# Nanobody substitutions against the RNA-binding protein KhpA

The target is the bacterial RNA-binding protein KhpA.

Target sequence: MSELVKLLVEELVTDKDAVKIDQTRSGEYEVIKIIVAEEDKGRIIGKNGKIAKSIRALARVSAIKQGKKVLVEIV

Starting nanobody, numbered sequentially along the chain: EVQLVESGGGLVQPGRSLTLSCAASGSTDRWNLMGWYRQAPGKQRELVAAIILSVTLYADSVKGRFTISRDNAKNSIYLQMNSLRPEDTALYYCARDHDDVEGAFYWGQGTQVTVSS

The two are predicted to dock like this:
């Protein structure tokens, strides 16, 4: 799950080396925390919300495949 | 506003190949997650493959046999299905994520794939 999300995020940012994905379990949920460079954060969360929406869509599809629920946090 | 049109289904013998196509109309771009799902009679619809940008995801049952690809200029995705087996028989649906409703998808009408001797 986190490996696919990391690949997608790295295609979307300017500073690939700053990308970190932290995946933890909280009850029935997998919590994916996405850490990007500050200069990329506005782009990821930014206008239209398309980038964040794309990341959440991939995470959701991957979690359903594994029979799990997911929460995605962009920090 | 978004329409998905699948094509390429048919009746084939085990071990053969098929290529499915899905063309998306409306406001579709490379940021939209697209994928293939299938539903066999009496079973729940299941993910086959999904693609967003260069990232792909496959069901375990099709890894190594099926390949999803995308042509951004045509807003189309494809499913190359090799080494087909009778258990691949299903109605195959194209799907695209919804822009405004999280967790929702637009769906095509489906194209039938039948693998039989």
């Amino acid at each position: 799950m986190s490996e696919l999300v990391k690949l997608l995020v790295e295609e979307l940012v300017t500073d690939k080396d700053a990308v970190k994905i932290d995946q933890t379990r909280s009850g029935e949920y997998e919590v994916i925390k996405i850490i990007v460079a500050e200069e990329d954060k506005g782009r990821i969360i930014g206008k239209n919300g398309k980038i964040a929406k794309s990341i959440r869509a991939l995470a959701r599809v991957s979690a359903i495949k594994q029979g799990k629920k997911v929460l995605v946090e962009i920090v | 506003e978004v329409q998905l049109v699948e094509s390429g289904g048919g009746l084939v013998q085990p071990g053969r190949s098929l290529t499915l196509s899905c063309a998306a109309s409306g406001s579709t771009d490379r940021w939209n997650l697209m994928g293939w799902y299938r539903q066999a009679p009496g079973k729940q619809r299941e993910l086959v493959a999904a693609i967003i940008l260069s990232v792909t995801l496959y069901a375990d049952s099709v890894k190594g046999r099926f390949t999803i690809s995308r042509d951004n200029a045509k807003n189309s995705i494809y499913l190359q299905m090799n080494s087909l087996r009778p258990e691949d028989t299903a109605l195959y649906y194209c799907a695209r994520d919804h822009d405004d409703v999280e967790g929702a998808f637009y769906w095509g009408q489906g194209t039938q794939v039948t693998v039989s001797s």

Every structure and effect described here is predicted by computation rather than measured.

## D29S + L33Q + S54G

The binder's D29 forms a salt bridge with target K50, its L33 rests against target A57, L58 and V61, and its S54 hydrogen-bonds to target E11. What happens when all three change?

Prediction: The mutant ranks far worse, with no reliable pose. Polar glutamine may suit the hydrophobic patch poorly, though either other substitution could contribute.

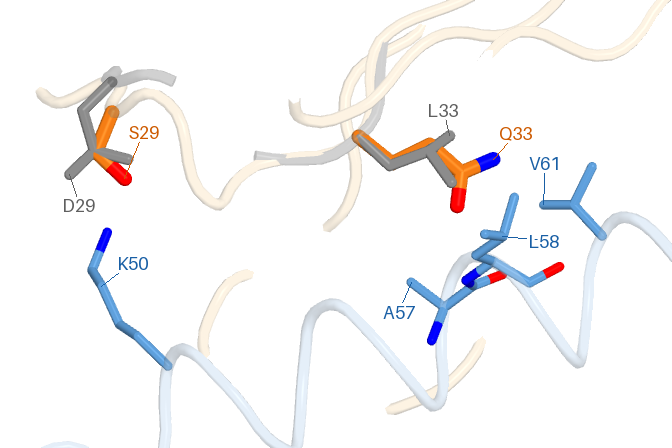
L33Q and D29S laid onto the earlier pose, with old side chains gray, new ones orange and target K50, A57, L58 and V61 blue. These views use one predicted model apiece and draw its polar contacts as dashes; the discussion ignores those that don't recur across predictions.

## L33I

Can isoleucine replace the binder's L33, in CDR1, against target A57, L58 and V61?

Prediction: Computed binding is about the same. Isoleucine reaches the same residues, suggesting that either hydrophobic shape fits. The starting sequence remains the working design.

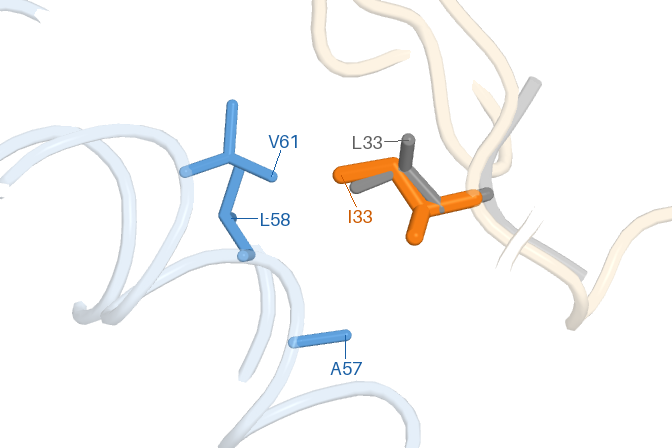
L33I beside target A57, L58 and V61.

## N32D + I52T + L53G

Binder N32 grazes target K50. In CDR2, I52 lies against target L8, S54 and L58, and binder L53 against target L8 and L12. How do an added charge and two smaller side chains fare?

Prediction: The mutant is expected to be a stronger binder and becomes the working design. D32 forms a salt bridge with target K50, T52 keeps the leucine contacts and hydrogen-bonds to target S54, and G53 just brushes target E11. Nearby, binder R30 gains a salt bridge to E11, and binder W31 trades target K50 for L8. Less bulk may let the loops resettle, but no substitution can be credited alone.

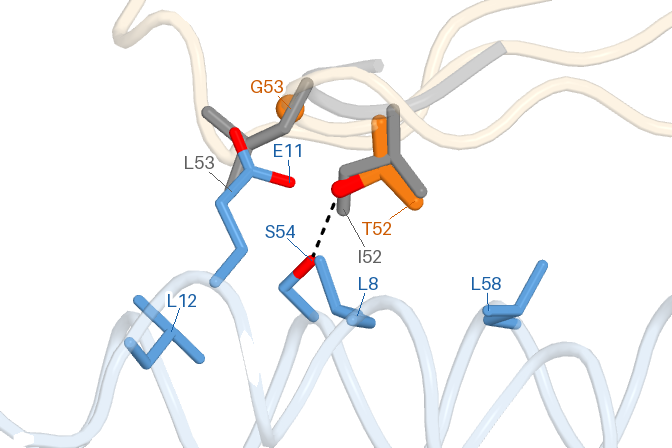
I52T and L53G with target L8, E11, L12, S54 and L58.

## R30A + L33V + H98D

Binder R30 pairs with target E11, binder L33 covers the patch around target A57, and H98 in CDR3 has a backbone hydrogen bond to target K53. What do shorter side chains do here?

Prediction: Computed binding drops sharply, and the mutant cannot be placed with confidence. Losing the salt bridge and some hydrophobic coverage could both matter.

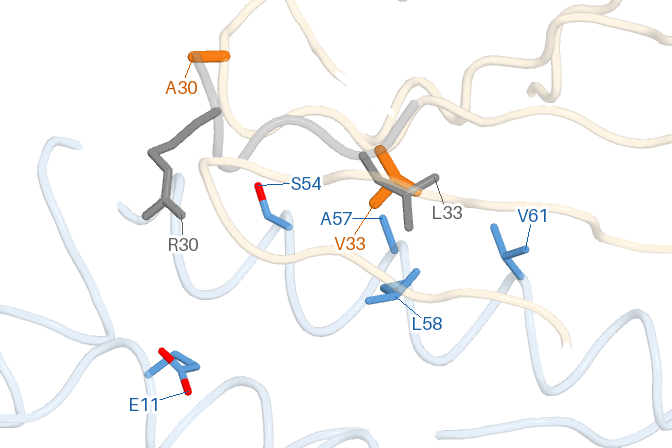
L33V and R30A near target E11, S54, A57, L58 and V61.

## S54Y + V55W + L57E

In CDR2, S54 bonds to target E11, V55 meets target L4, L7 and L8, and L57 meets target L4, V61, S62 and K65. How does this stretch take two aromatics and an acid?

Prediction: The mutant is predicted to bind much more weakly, and its pose is uncertain. The rings may crowd the target helix, while glutamate brings charge into a largely hydrophobic site.

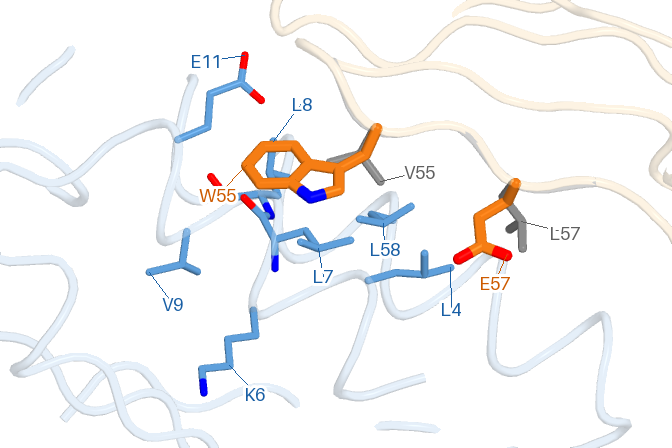
V55W and L57E overlaid on the earlier pose, near target L4, L7, L8, E11 and L58.

## D29S + S54F + L57K

Binder D29 leans on target K50, binder S54 bonds to target E11, and binder L57 lies by target L4 and V61. What if they become serine, phenylalanine and lysine?

Prediction: This combination ranks far worse and yields no convincing complex. Phenylalanine lacks serine's hydroxyl, and lysine may be repelled by target K65.

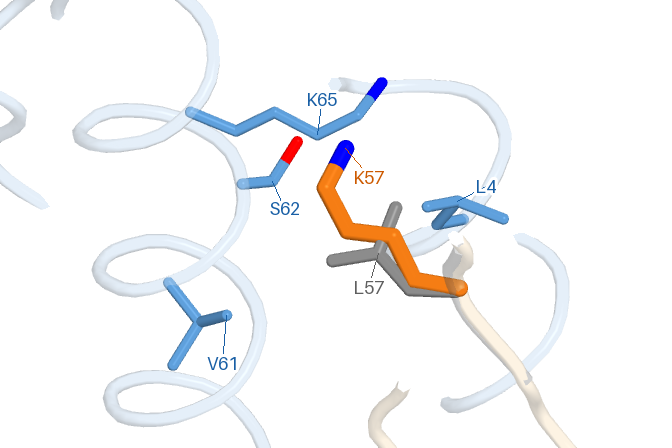
L57K overlaid on the earlier pose, with target L4, V61, S62 and K65.

## L33K + T56K + E102S

Binder L33 sits on its hydrophobic patch, binder T56 skims target L4, and E102 in CDR3 forms a salt bridge with target R60. What follows from adding two lysines and removing an acid?

Prediction: Expected binding is greatly reduced, with no dependable pose. Each substitution makes the binder more positive, probably a poor match for a target helix rich in lysine and arginine.

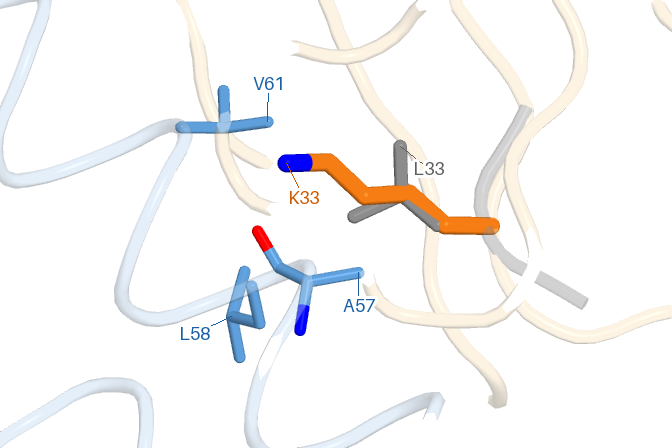
L33K overlaid on the earlier pose, with target A57, L58 and V61.

## L33I + Y58G + H98F

Binder L33 contacts target A57, L58 and V61, binder Y58 grazes target K65, and binder H98 has its backbone bond to target K53. How does L33I fare in this company?

Prediction: A much weaker binder is expected, and its placement is unresolved. L33I alone is tolerated in the starting design, so suspicion falls on the other two, which might alter loop shape.

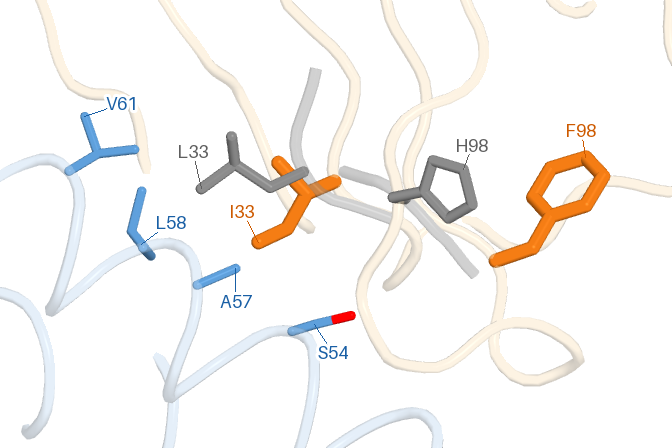
L33I and H98F near target S54, A57, L58 and V61.

## D29N + A59S + E102Y

Binder D29 touches target K50, binder A59 scarcely reaches target K65, and binder E102 pairs with target R60. What if all three become neutral polar residues?

Prediction: Computed binding goes down steeply, leaving no trustworthy pose. Tyrosine cannot form the salt bridge to target R60, which is one plausible cause.

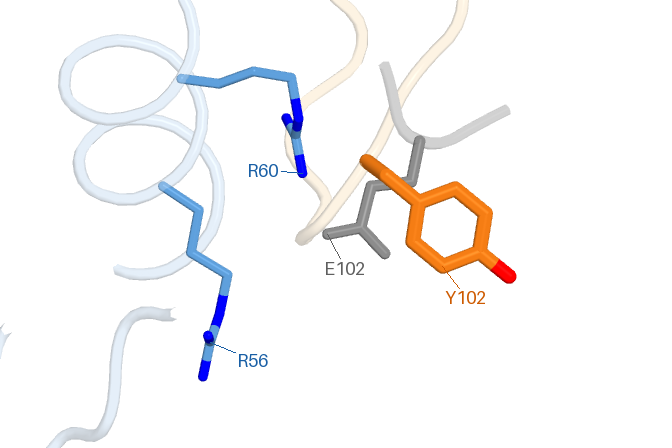
E102Y overlaid on the earlier pose, with target R56 and R60.

## E102S

What happens when only binder E102, the partner of target R60, changes to serine?

Prediction: The mutant ranks far worse, without a reliable pose. A long acidic side chain seems important here, and its loss could be enough to explain both earlier mutants that replace E102.

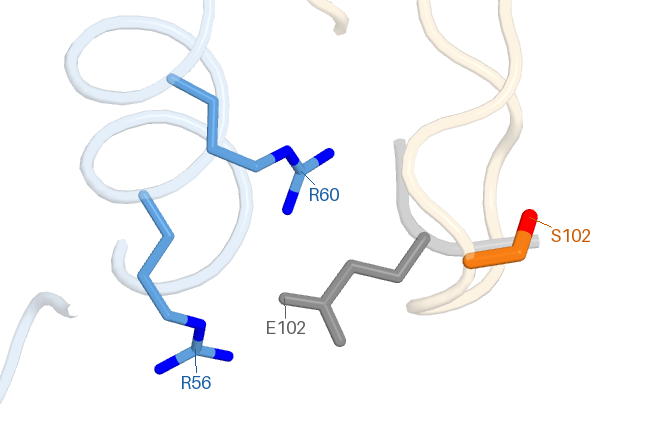
E102S beside target R56 and R60.

## R30D + D32W + D97G

The binder's R30, D32 and D97 form salt bridges with target E11, K50 and K53, respectively, and D97 also touches target A57. What comes of reversing one charge and removing two?

Prediction: Far weaker binding is predicted, and no clear pose emerges. All three pairings become impossible, and binder D30 may repel target E11.

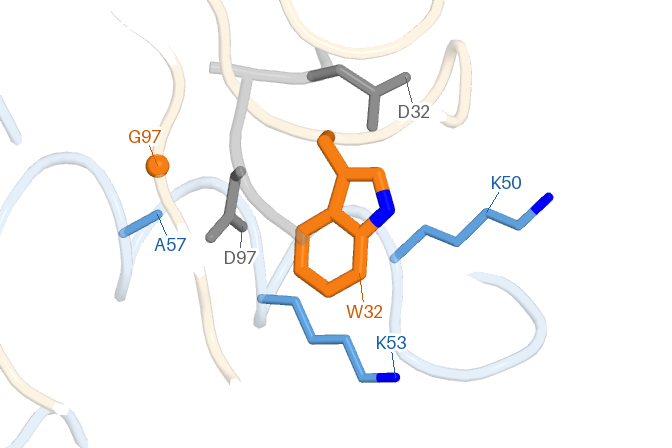
D32W and D97G with target K50, K53 and A57.

## T52A

Binder T52 nestles against target L8 and L58 and hydrogen-bonds to target S54. How does alanine compare?

Prediction: Computed binding goes up, and T52A joins the working design. Alanine only brushes target L8. The binder's framework L47 regains contact with target K65, while binder D29 and D32 lose their contacts with target K50. Binder R96 also no longer sits close to that lysine. Relief of this like-charge pairing may help, but the contacts do not clearly explain the gain.

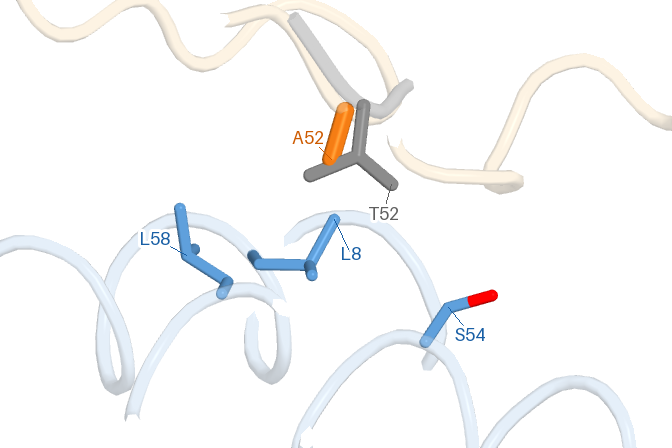
T52A with target L8, S54 and L58.

## D32E

Binder D32 now makes only glancing contact with target S54. Does a longer acid make a difference?

Prediction: Modelled binding is essentially unchanged, and D32 stays. Glutamate also just skims target S54, so its extra reach apparently finds no partner.

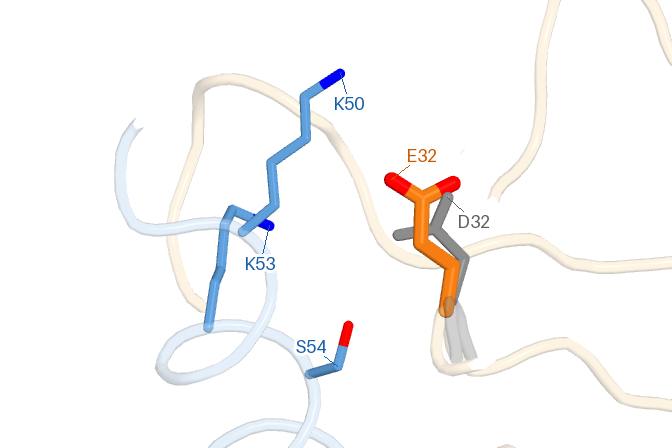
D32E near target K50, K53 and S54.

## R30L

Binder R30 forms a salt bridge with target E11. Can leucine take its place?

Prediction: The mutant is expected to be a far weaker binder, with no settled pose. This lone substitution suggests that the charge pair is important to the working design, consistent with the mutants containing R30A and R30D.

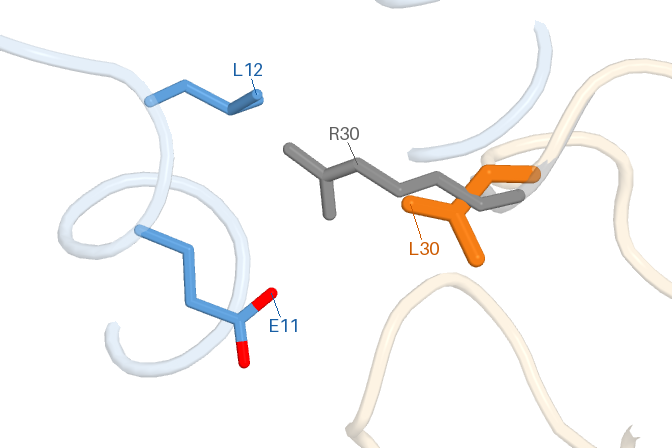
R30L beside target E11 and L12.

## W31L

Binder W31 lies against target L12, I51 and S54, with a backbone hydrogen bond to that serine. What does a smaller hydrophobic residue do?

Prediction: It ranks about the same, so W31 stays. Leucine keeps the backbone bond and the contact with target L12. Binder D32 pairs with target K50 again, but binder R96 is also back near that lysine, so gains and losses may cancel.

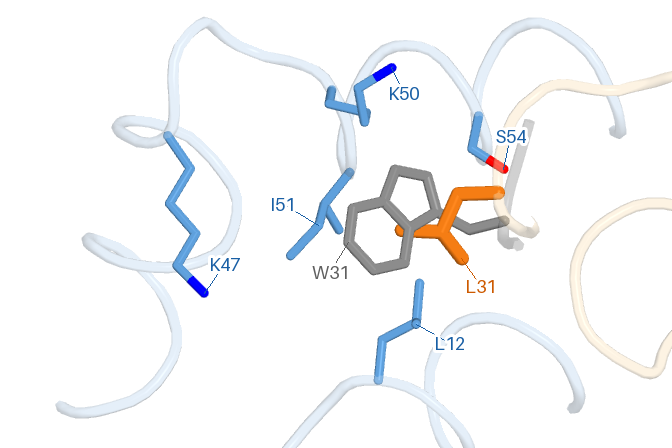
W31L with target L12, K47, K50, I51 and S54.

## S54T

Binder S54 makes backbone and side-chain hydrogen bonds with target E11. Does an extra methyl group matter?

Prediction: Computed binding holds about level, and serine is retained. Threonine preserves the bonds and adds some packing against target E11, suggesting that the shared hydroxyl matters more.

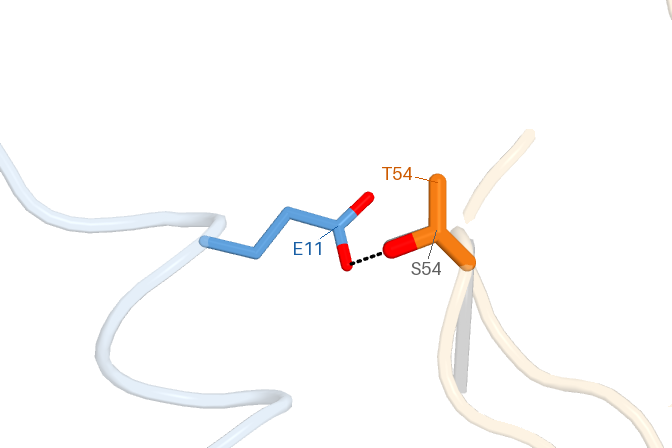
S54T beside target E11.

## S27E + D32N + Y58D

Binder S27, in CDR1, has no consistent target contact, while binder D32 and Y58 lightly touch target S54 and K65, respectively. What happens when two acids arrive and position 32 returns to asparagine?

Prediction: The mutant is predicted to bind more tightly and becomes the working design. Binder N32 and D97 now hydrogen-bond to target S54, and binder E102 gains a salt bridge to target R56. The binder loses W31's backbone bond, L47's contact with target K65 and D97's salt bridge to target K53.

E27 still has no steady partner, and D58 only grazes target K65. Extra negative charge may suit the basic helix, though the three effects cannot be separated.

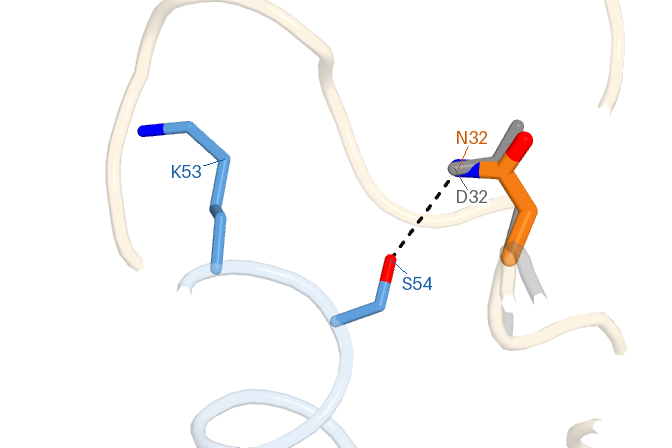
D32N with target K53 and S54.

## W31R + G53K + F105I

Binder W31 rests on target L12, K47 and I51. Binder G53 skims target L8 and E11, and F105 in CDR3 just reaches target V61. How do two basic residues and an isoleucine fare?

Prediction: The mutant ranks far worse, with no credible pose, and is not kept. Arginine may be repelled by target K47, and lysine may crowd the space that glycine leaves open.

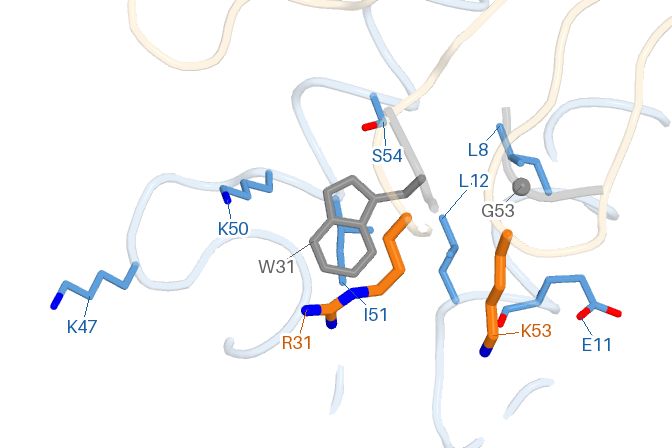
W31R and G53K near target L8, E11, L12, K47 and I51.

## What KhpA wants from a binder

The best design overall carries S27E + I52A + L53G + Y58D relative to the start. It ranks far better than the start, and its interface is predicted with moderate confidence.

Final sequence: EVQLVESGGGLVQPGRSLTLSCAASGETDRWNLMGWYRQAPGKQRELVAAIAGSVTLDADSVKGRFTISRDNAKNSIYLQMNSLRPEDTALYYCARDHDDVEGAFYWGQGTQVTVSS

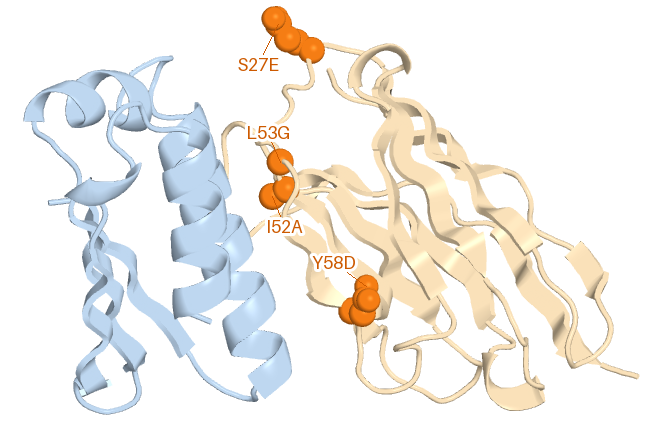
The final complex, with the target pale blue, the binder pale orange and side chains that differ from the start as orange spheres.

The predictions favor a hydrophobic center: binder L33 on target A57, L58 and V61, binder V55 and L57 around target L4, and binder W31 on target L12. Isoleucine at 33 and leucine at 31 are tolerated as single substitutions. Small residues appear to suit binder positions 52 and 53, although only T52A is tested alone.

Around that center, they favor matched polar partners. The clearest cases are arginine at 30 for target E11 and glutamate at 102, which pairs with target K53, R56 and R60 in the final model. Serine or threonine at binder position 54 bonds to target E11, binder N32 and D97 bond to target S54, and framework D60, never varied, pairs with target K65.

The predictions argue most directly against removing the charge from binder R30 or E102. With less certainty, since these substitutions come in groups, they also disfavor polar or charged residues at 33 and 57, bulky rings at 54 and 55, and positive charge at 31 and 53.